Mutating an antibody Fv against a mycobacterial monooxygenase

The target is an antibiotic biosynthesis monooxygenase from an unclassified Mycobacterium.

Target sequence: MPVTVLLELRFKPDAVSQGRELMQRTLQVTRGFEGNLRTDVLIDQDDEAHWIVYEEWATVEHDEAYRAFRAGEGKVTELPPLLAAPPAKTRYETADV

Starting Fv, with each chain numbered sequentially: VH: QVQLVQSGAEVKKPGSSVKVSCKASGGSISNLNISWVRQAPGQGLEWMGWIMSAFGSTNYAQKFQGRVIITADESSNTAYMELNSLKSEDTAVYYCAKLAAAGSSSSSYELARTFDIWGQGTMVTVSS VL: DIVLTQTPLSLPVSLGDQASISCRSSQSLVDSNGNNYLHWYLQKPGQSPKLLIYKGSNRASGVPDRFSGSGSGTDFTLKISRVEAEDLGVYFCSQTFTLLTITFGAGTKLELK

All structures and binding changes described here are computed predictions, not measurements.

1. The first variant is heavy-chain S57M+E110S. Ser57, in CDR-H2, grazes target Arg70 and Ala71, while Glu110, in CDR-H3, has no steady contact. The pair is predicted to be helpful and becomes the baseline, the design on which further mutations are made. Met57 packs against target Lys75, Val76 and Pro80, while Ser110 stays clear. The long nonpolar side chain plausibly covers surface that serine cannot reach, although the two mutations are not tested separately.

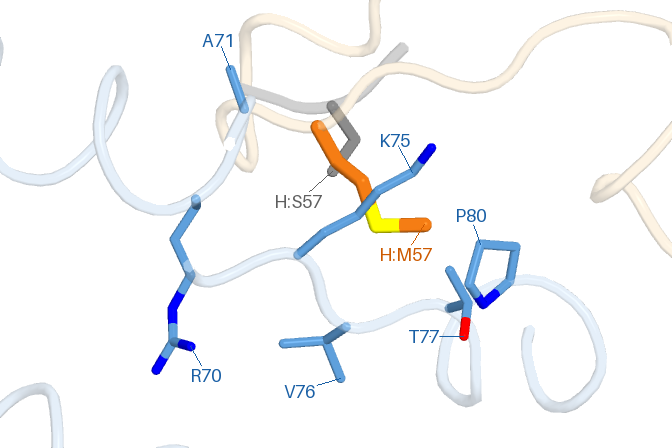
Heavy-chain S57M near target Lys75, Val76 and Pro80, with the old side chain gray, the new one orange and target residues blue. Here and below, any dashes link polar atoms that lie close in one sampled model; the discussion ignores those that don't recur across predictions.

2. Heavy-chain A102P changes a CDR-H3 alanine that packs against target Arg10 and forms a backbone-to-backbone hydrogen bond with target Pro86. The mutation is predicted to be very harmful. Pro102 touches target Arg10 and Ala85, but the hydrogen bond disappears, and heavy-chain Ala101 leaves target Ala88. Proline has no amide hydrogen to donate and restricts the backbone, which probably explains the cost.

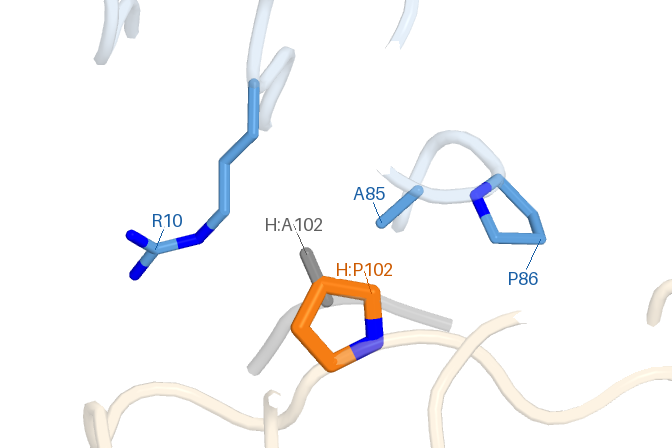
Heavy-chain A102P beside target Arg10, Ala85 and Pro86.

3. Heavy-chain M52W+A102P combines that proline with a change to Met52, a CDR-H2 residue resting on target Pro86. This variant is predicted to be harmful. Trp52 spreads across target Pro80, Leu83, Pro86 and Pro87, but position 102 again lacks its hydrogen bond, and heavy-chain Asn33 loses its bond to target Pro87. The penalty is smaller than with proline alone, suggesting that tryptophan partly compensates.

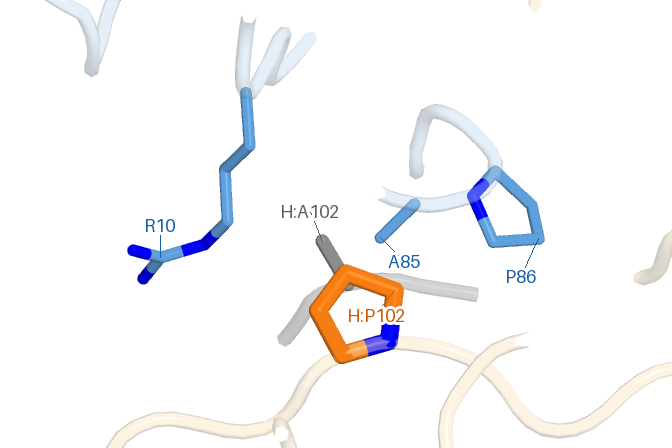
Heavy-chain A102P in the double mutant, with target Arg10, Ala85 and Pro86.

4. Heavy-chain A112S+R113A alters neighbors in CDR-H3. Ala112 packs against target Ala85. Arg113 touches target Ala84 and hydrogen-bonds to the backbone there and at Leu83, but lies near the like-charged target Lys12. Predicted to be helpful, the pair joins the baseline. Ser112 has no steady contact, and Ala113 only brushes target Ala85 and Pro86. Although some heavy-chain packing is lost, light-chain Asp31, Tyr37 and Phe97 now pack against target Pro13, Ala84 and Lys12, respectively. Removing a bulky positive residue may relieve repulsion and let the light chain settle, though Ser112 could also contribute.

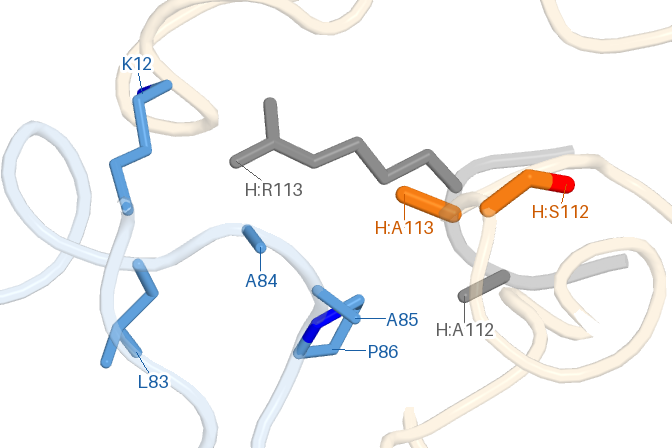
Heavy-chain A112S+R113A with target Lys12 and the Leu83 to Pro86 segment.

5. In heavy-chain N31Q+T58W, the original Asn31 of CDR-H1 packs against target Lys89, and Thr58 of CDR-H2 hydrogen-bonds through its backbone to target Lys75. The combination is predicted to be harmful. Gln31 only skims the target strand from Lys89 to Arg91, while Trp58 keeps the bond and adds contact with target Ala71. Looser packing at 31 or awkward bulk at 58 could be responsible.

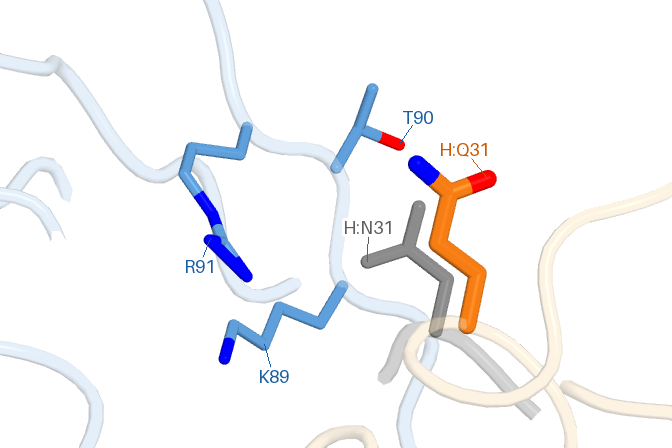
Heavy-chain N31Q beside target Lys89, Thr90 and Arg91.

6. Heavy-chain M52W is now made alone, replacing the methionine that touches target Pro86. It is predicted to be helpful and is carried forward. Trp52 lies across target Pro80, Leu83, Pro86 and Pro87. Heavy-chain Ala54 regains contact with target Ala88, while heavy-chain Asn31 loosens from target Lys89. Proline rings stack well against aromatic faces, so the broad indole probably suits this nonpolar patch better than a narrow methionine.

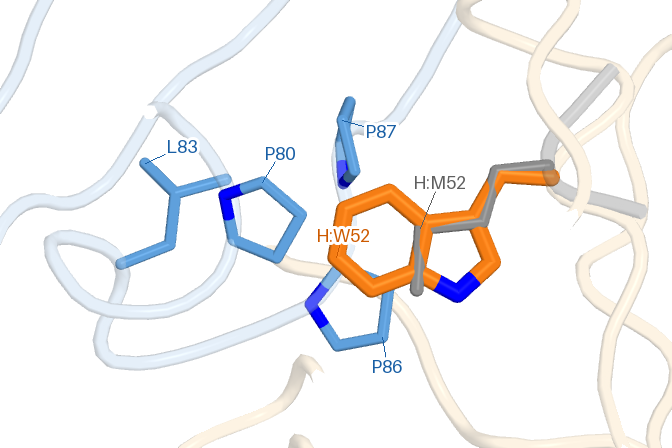
Heavy-chain M52W with target Pro80, Leu83, Pro86 and Pro87.

7. Light-chain T98D places a negative charge in CDR-L3, where threonine lightly touches target Lys12 and Pro81. The change is predicted to be harmless but brings no gain, so the baseline stands. Asp98 grazes target Pro81 and forms no salt bridge with the lysine. Despite new packing elsewhere against target Lys75 and Thr77, this position appears peripheral.

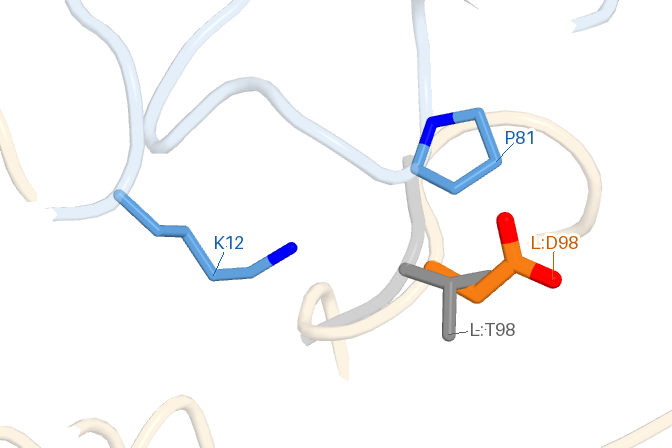
Light-chain T98D near target Lys12 and Pro81.

8. Heavy-chain Y109S+L111S shrinks two CDR-H3 residues: Tyr109 packs against target Arg10, and Leu111 has no steady partner. This variant is predicted to be harmless, and is not adopted. Ser109 barely reaches target Asp47, while Ser111 hydrogen-bonds to target Arg10, which heavy-chain Ser107 and Ser108 also engage. Heavy-chain Ala102 loses both its packing and its backbone bond. The loop seems to exchange one set of interactions for another of similar worth.

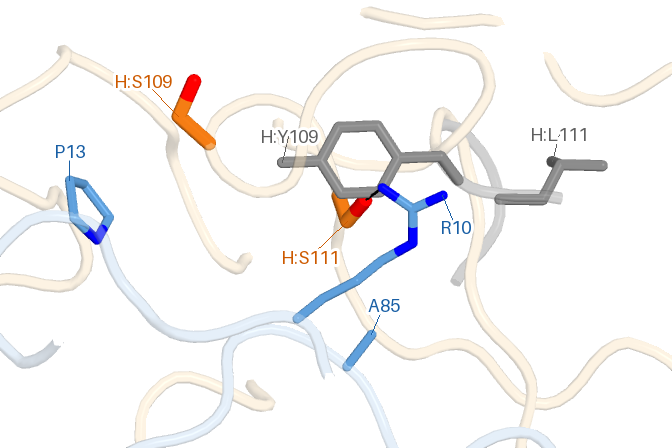
Heavy-chain Y109S+L111S near target Arg10, Pro13 and Ala85, with the old binder overlaid on the new pose.

9. Heavy-chain W52L+A113G trims the tryptophan covering target Pro80, Leu83, Pro86 and Pro87, and the alanine brushing target Ala84 to Pro86. The result is predicted to be harmful. Leu52 packs only against target Pro87, Gly113 scarcely touches target Pro86, and heavy-chain Asn33 and Ala54 lose packing too. Leucine is probably too small for the patch, though a more flexible backbone at 113 may share the blame.

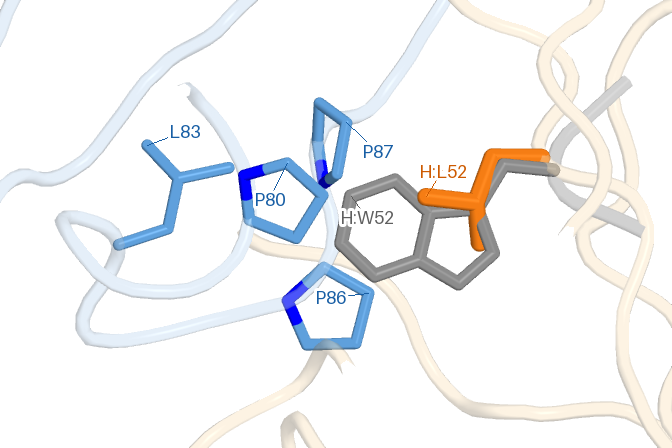
Heavy-chain W52L with target Pro80, Leu83, Pro86 and Pro87.

10. Light-chain L99F enlarges a CDR-L3 leucine nestled among target Pro80, Leu83, Ala85 and Pro86. On its own, this mutation is predicted to be harmful. Phe99 retains target Ala85 and Pro86 but loses Pro80 and Leu83. Both side chains are hydrophobic, so shape is the likely issue: a flat ring seems to fit less well here than a branched chain.

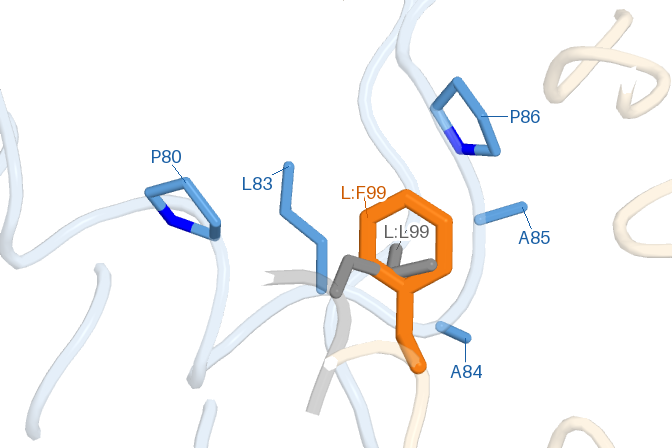
Light-chain L99F beside target Pro80 and the Leu83 to Pro86 segment.

11. The next variant is heavy-chain N31F+A102S. Asn31 now barely meets target Lys89 and Thr90, while Ala102 packs against target Arg10 and bonds to the Pro86 backbone. Together the mutations are predicted to be harmless, leaving the baseline unchanged. Phe31 packs against target Lys89 and Arg91. Ser102 preserves alanine's interactions, as proline could not, and adds a hydrogen bond to the target Glu8 backbone. The contacts do not explain why these additions yield no gain.

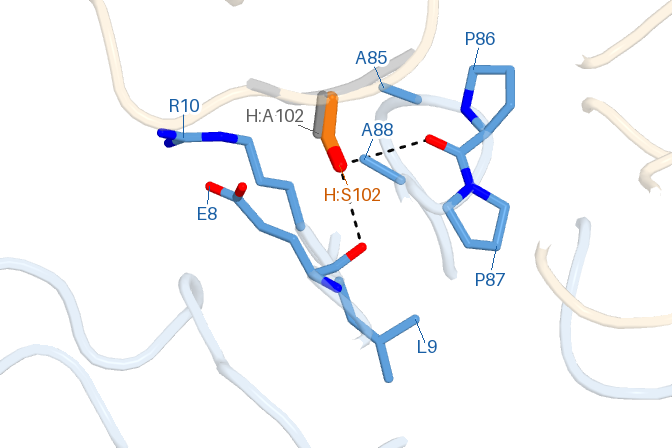
Heavy-chain A102S with target Glu8, Arg10 and Pro86.

12. Heavy-chain N33R + light-chain L99G changes both sides of one patch. Asn33, in CDR-H1, packs against target Pro86 and hydrogen-bonds to the Pro87 backbone, while Leu99 contacts target Pro80, Leu83, Ala85 and Pro86. The pair is predicted to be very harmful. No reliable binding pose emerges, so new contacts cannot be assigned. Arginine may crowd the site and glycine may leave a cavity, but their effects cannot be separated.

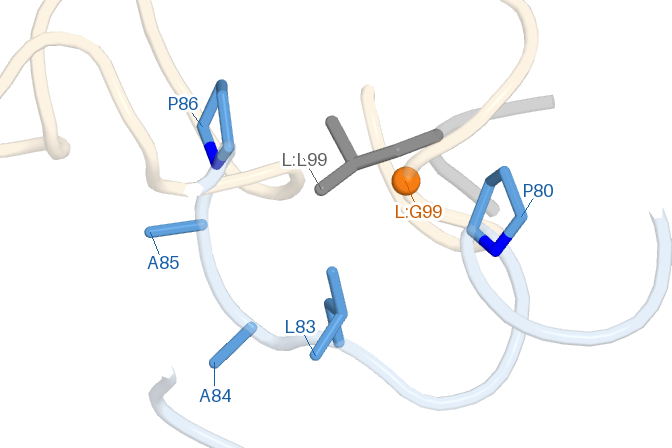
Light-chain L99G near target Pro80 and Leu83 to Pro86, with the variant overlaid on the earlier design's pose.

13. Heavy-chain N33F alone replaces the asparagine that touches target Pro86 and bonds to the Pro87 backbone. It is predicted to be very harmful. Phe33 packs against both prolines, but its ring cannot supply the hydrogen bond. Heavy-chain Trp52, Ala54 and Phe55 lose contact with target Leu83, Ala88 and Leu79, respectively. The position probably needs a compact polar group that leaves room for CDR-H2.

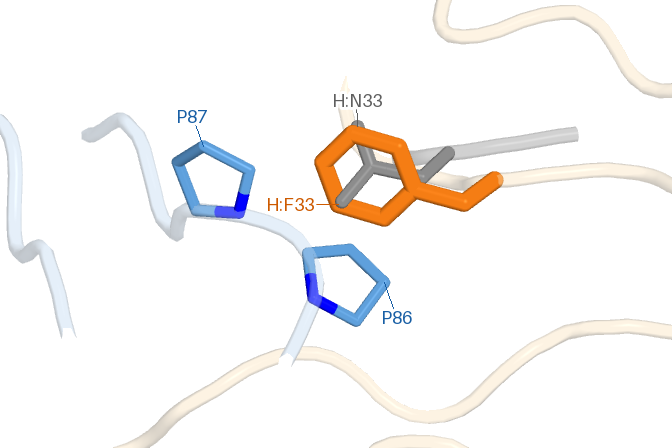
Heavy-chain N33F beside target Pro86 and Pro87.

14. Heavy-chain N33F+M57I repeats that substitution and also replaces the methionine lying against target Lys75, Val76 and Pro80. This variant too is predicted to be very harmful. Phe33 touches only target Pro86, Ile57 barely reaches target Val76, and heavy-chain Trp52 loses most of its packing. Isoleucine appears to lack methionine's reach, but N33F alone is so costly that the effect of M57I remains uncertain.

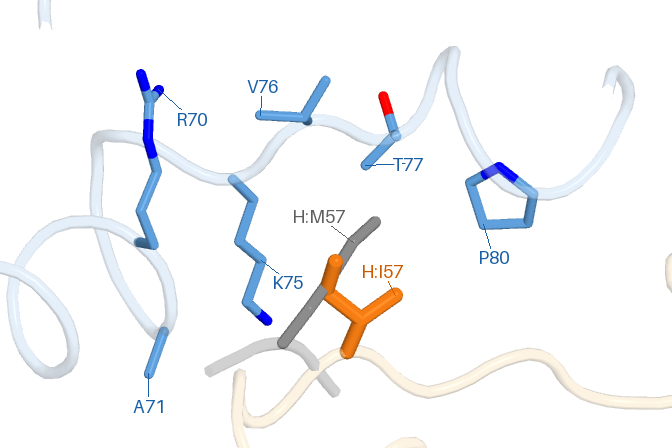
Heavy-chain M57I near target Lys75, Val76 and Pro80.

15. Heavy-chain F55M+G56D alters the tip of CDR-H2. Phe55 packs against target Leu7, Arg70, Val76 and Leu79, and Gly56 shares a backbone hydrogen bond with target Ala71. The pair is predicted to be harmless, with no advantage to carry forward. Met55 touches target Leu79 and Pro87. Asp56 loses the backbone bond but packs against target Ala71 and forms a salt bridge with target Arg67. Heavy-chain Glu74, in the framework, switches its salt bridge from target Arg91 to Arg67. New charge pairing may offset the lost packing and hydrogen bonding.

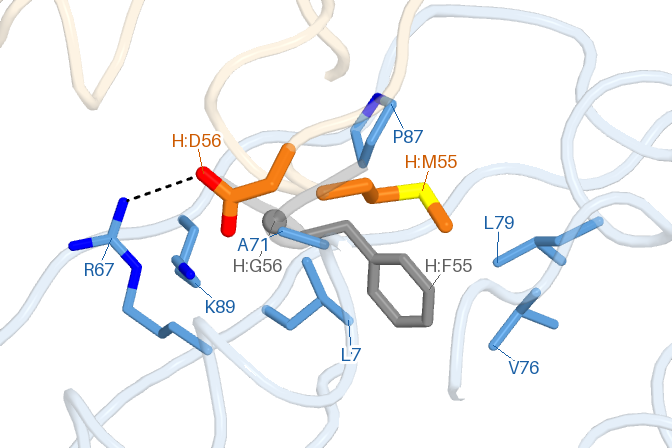
Heavy-chain F55M+G56D with target Leu7, Arg67, Ala71, Val76, Leu79 and Pro87.

16. Heavy-chain G56E+N59Y replaces the glycine bonded to target Ala71 and a CDR-H2 asparagine that grazes target Lys75. These mutations are predicted to be harmful. Glu56 only brushes target Arg67 and Ala71, Tyr59 finds no steady partner, and light-chain Leu99 loses target Pro80 and Pro86. Unlike aspartate, glutamate gives up the backbone bond without gaining a salt bridge, which may account for part of the cost.

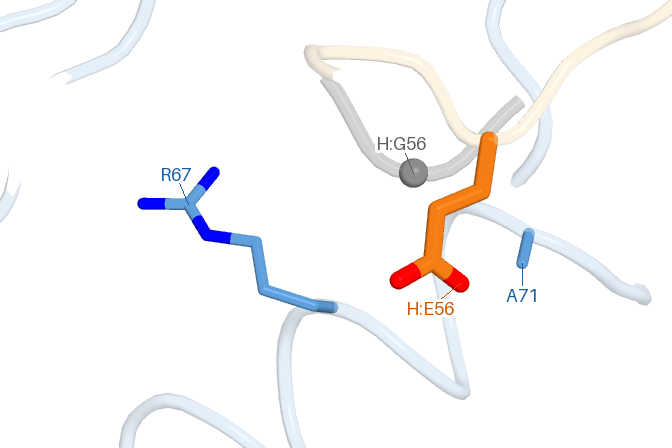
Heavy-chain G56E near target Arg67 and Ala71.

17. Heavy-chain G56N + light-chain Y37W changes the same glycine and a CDR-L1 tyrosine resting on target Ala84. The variant is predicted to be harmful. Trp37 keeps that contact without adding another. Asn56 packs against target Ala71 but lacks the backbone bond, and heavy-chain Thr58 loses its bond to target Lys75. A disturbed CDR-H2 turn is a plausible cause, though tryptophan may contribute.

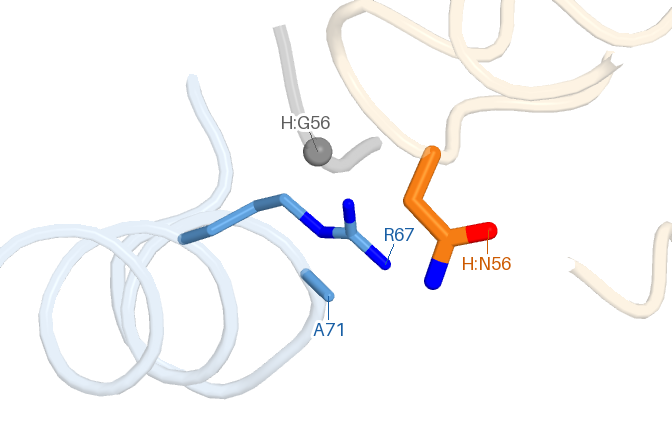
Heavy-chain G56N near target Arg67 and Ala71.

18. Heavy-chain G56N+N59Y again replaces the glycine bonded to target Ala71 and the asparagine grazing target Lys75. It is predicted to be harmful. Asn56 packs against target Ala71 without the hydrogen bond, Tyr59 makes no steady contact, and heavy-chain Asn33 loses its bond to target Pro87. Every replacement of Gly56 sacrifices its backbone bond, suggesting that glycine suits this turn, although none is tested alone.

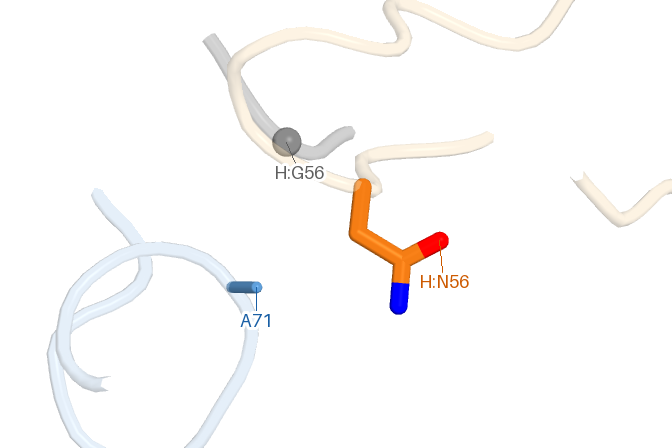
Heavy-chain G56N beside target Ala71, with the old binder overlaid on the new pose.

The best design overall is variant 6, which carries heavy-chain M52W+S57M+E110S+A112S+R113A. It has a confidently modelled interface and is predicted to bind far better than the starting Fv.

Final sequence: VH: QVQLVQSGAEVKKPGSSVKVSCKASGGSISNLNISWVRQAPGQGLEWMGWIWSAFGMTNYAQKFQGRVIITADESSNTAYMELNSLKSEDTAVYYCAKLAAAGSSSSSYSLSATFDIWGQGTMVTVSS VL: DIVLTQTPLSLPVSLGDQASISCRSSQSLVDSNGNNYLHWYLQKPGQSPKLLIYKGSNRASGVPDRFSGSGSGTDFTLKISRVEAEDLGVYFCSQTFTLLTITFGAGTKLELK

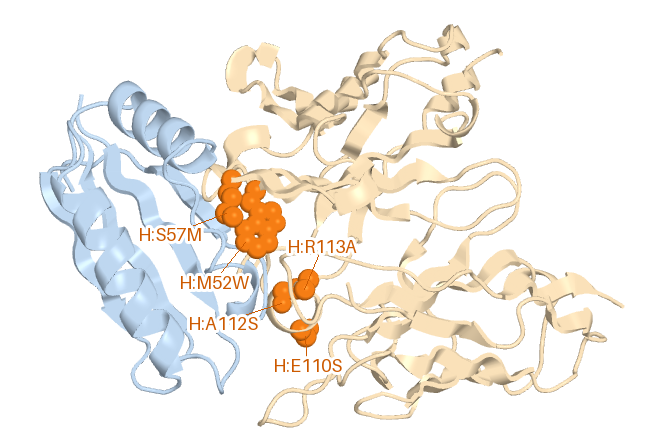
The final complex, with the target pale blue, the binder pale orange and side chains that differ from the start as orange spheres.

The predictions favor a binder that covers the target's proline-rich stretch from Pro80 to Pro87 with well-fitted nonpolar side chains. That means a broad aromatic residue at heavy-chain 52, a branched leucine at light-chain 99, and probably a long, flexible methionine at heavy-chain 57 to reach target Lys75, Val76 and Pro80. Heavy-chain Phe55 extends this packing to target Leu7 and Leu79.

They also favor compact residues that satisfy the target's exposed backbone: heavy-chain Asn33 for Pro87, alanine or serine at heavy-chain 102 for Pro86, and heavy-chain Gly56 for Ala71. The last two bonds can be traded away without predicted loss in variants that gain other polar contacts. A small, uncharged residue at heavy-chain 113 appears to suit the neighborhood of target Lys12, while light-chain 98 and heavy-chain 109 and 111 tolerate change.

The predictions argue against bulk at heavy-chain 33, proline at heavy-chain 102 and phenylalanine at light-chain 99. Less certainly, they also disfavor shrinking heavy-chain Trp52 or placing a positive charge beside target Lys12.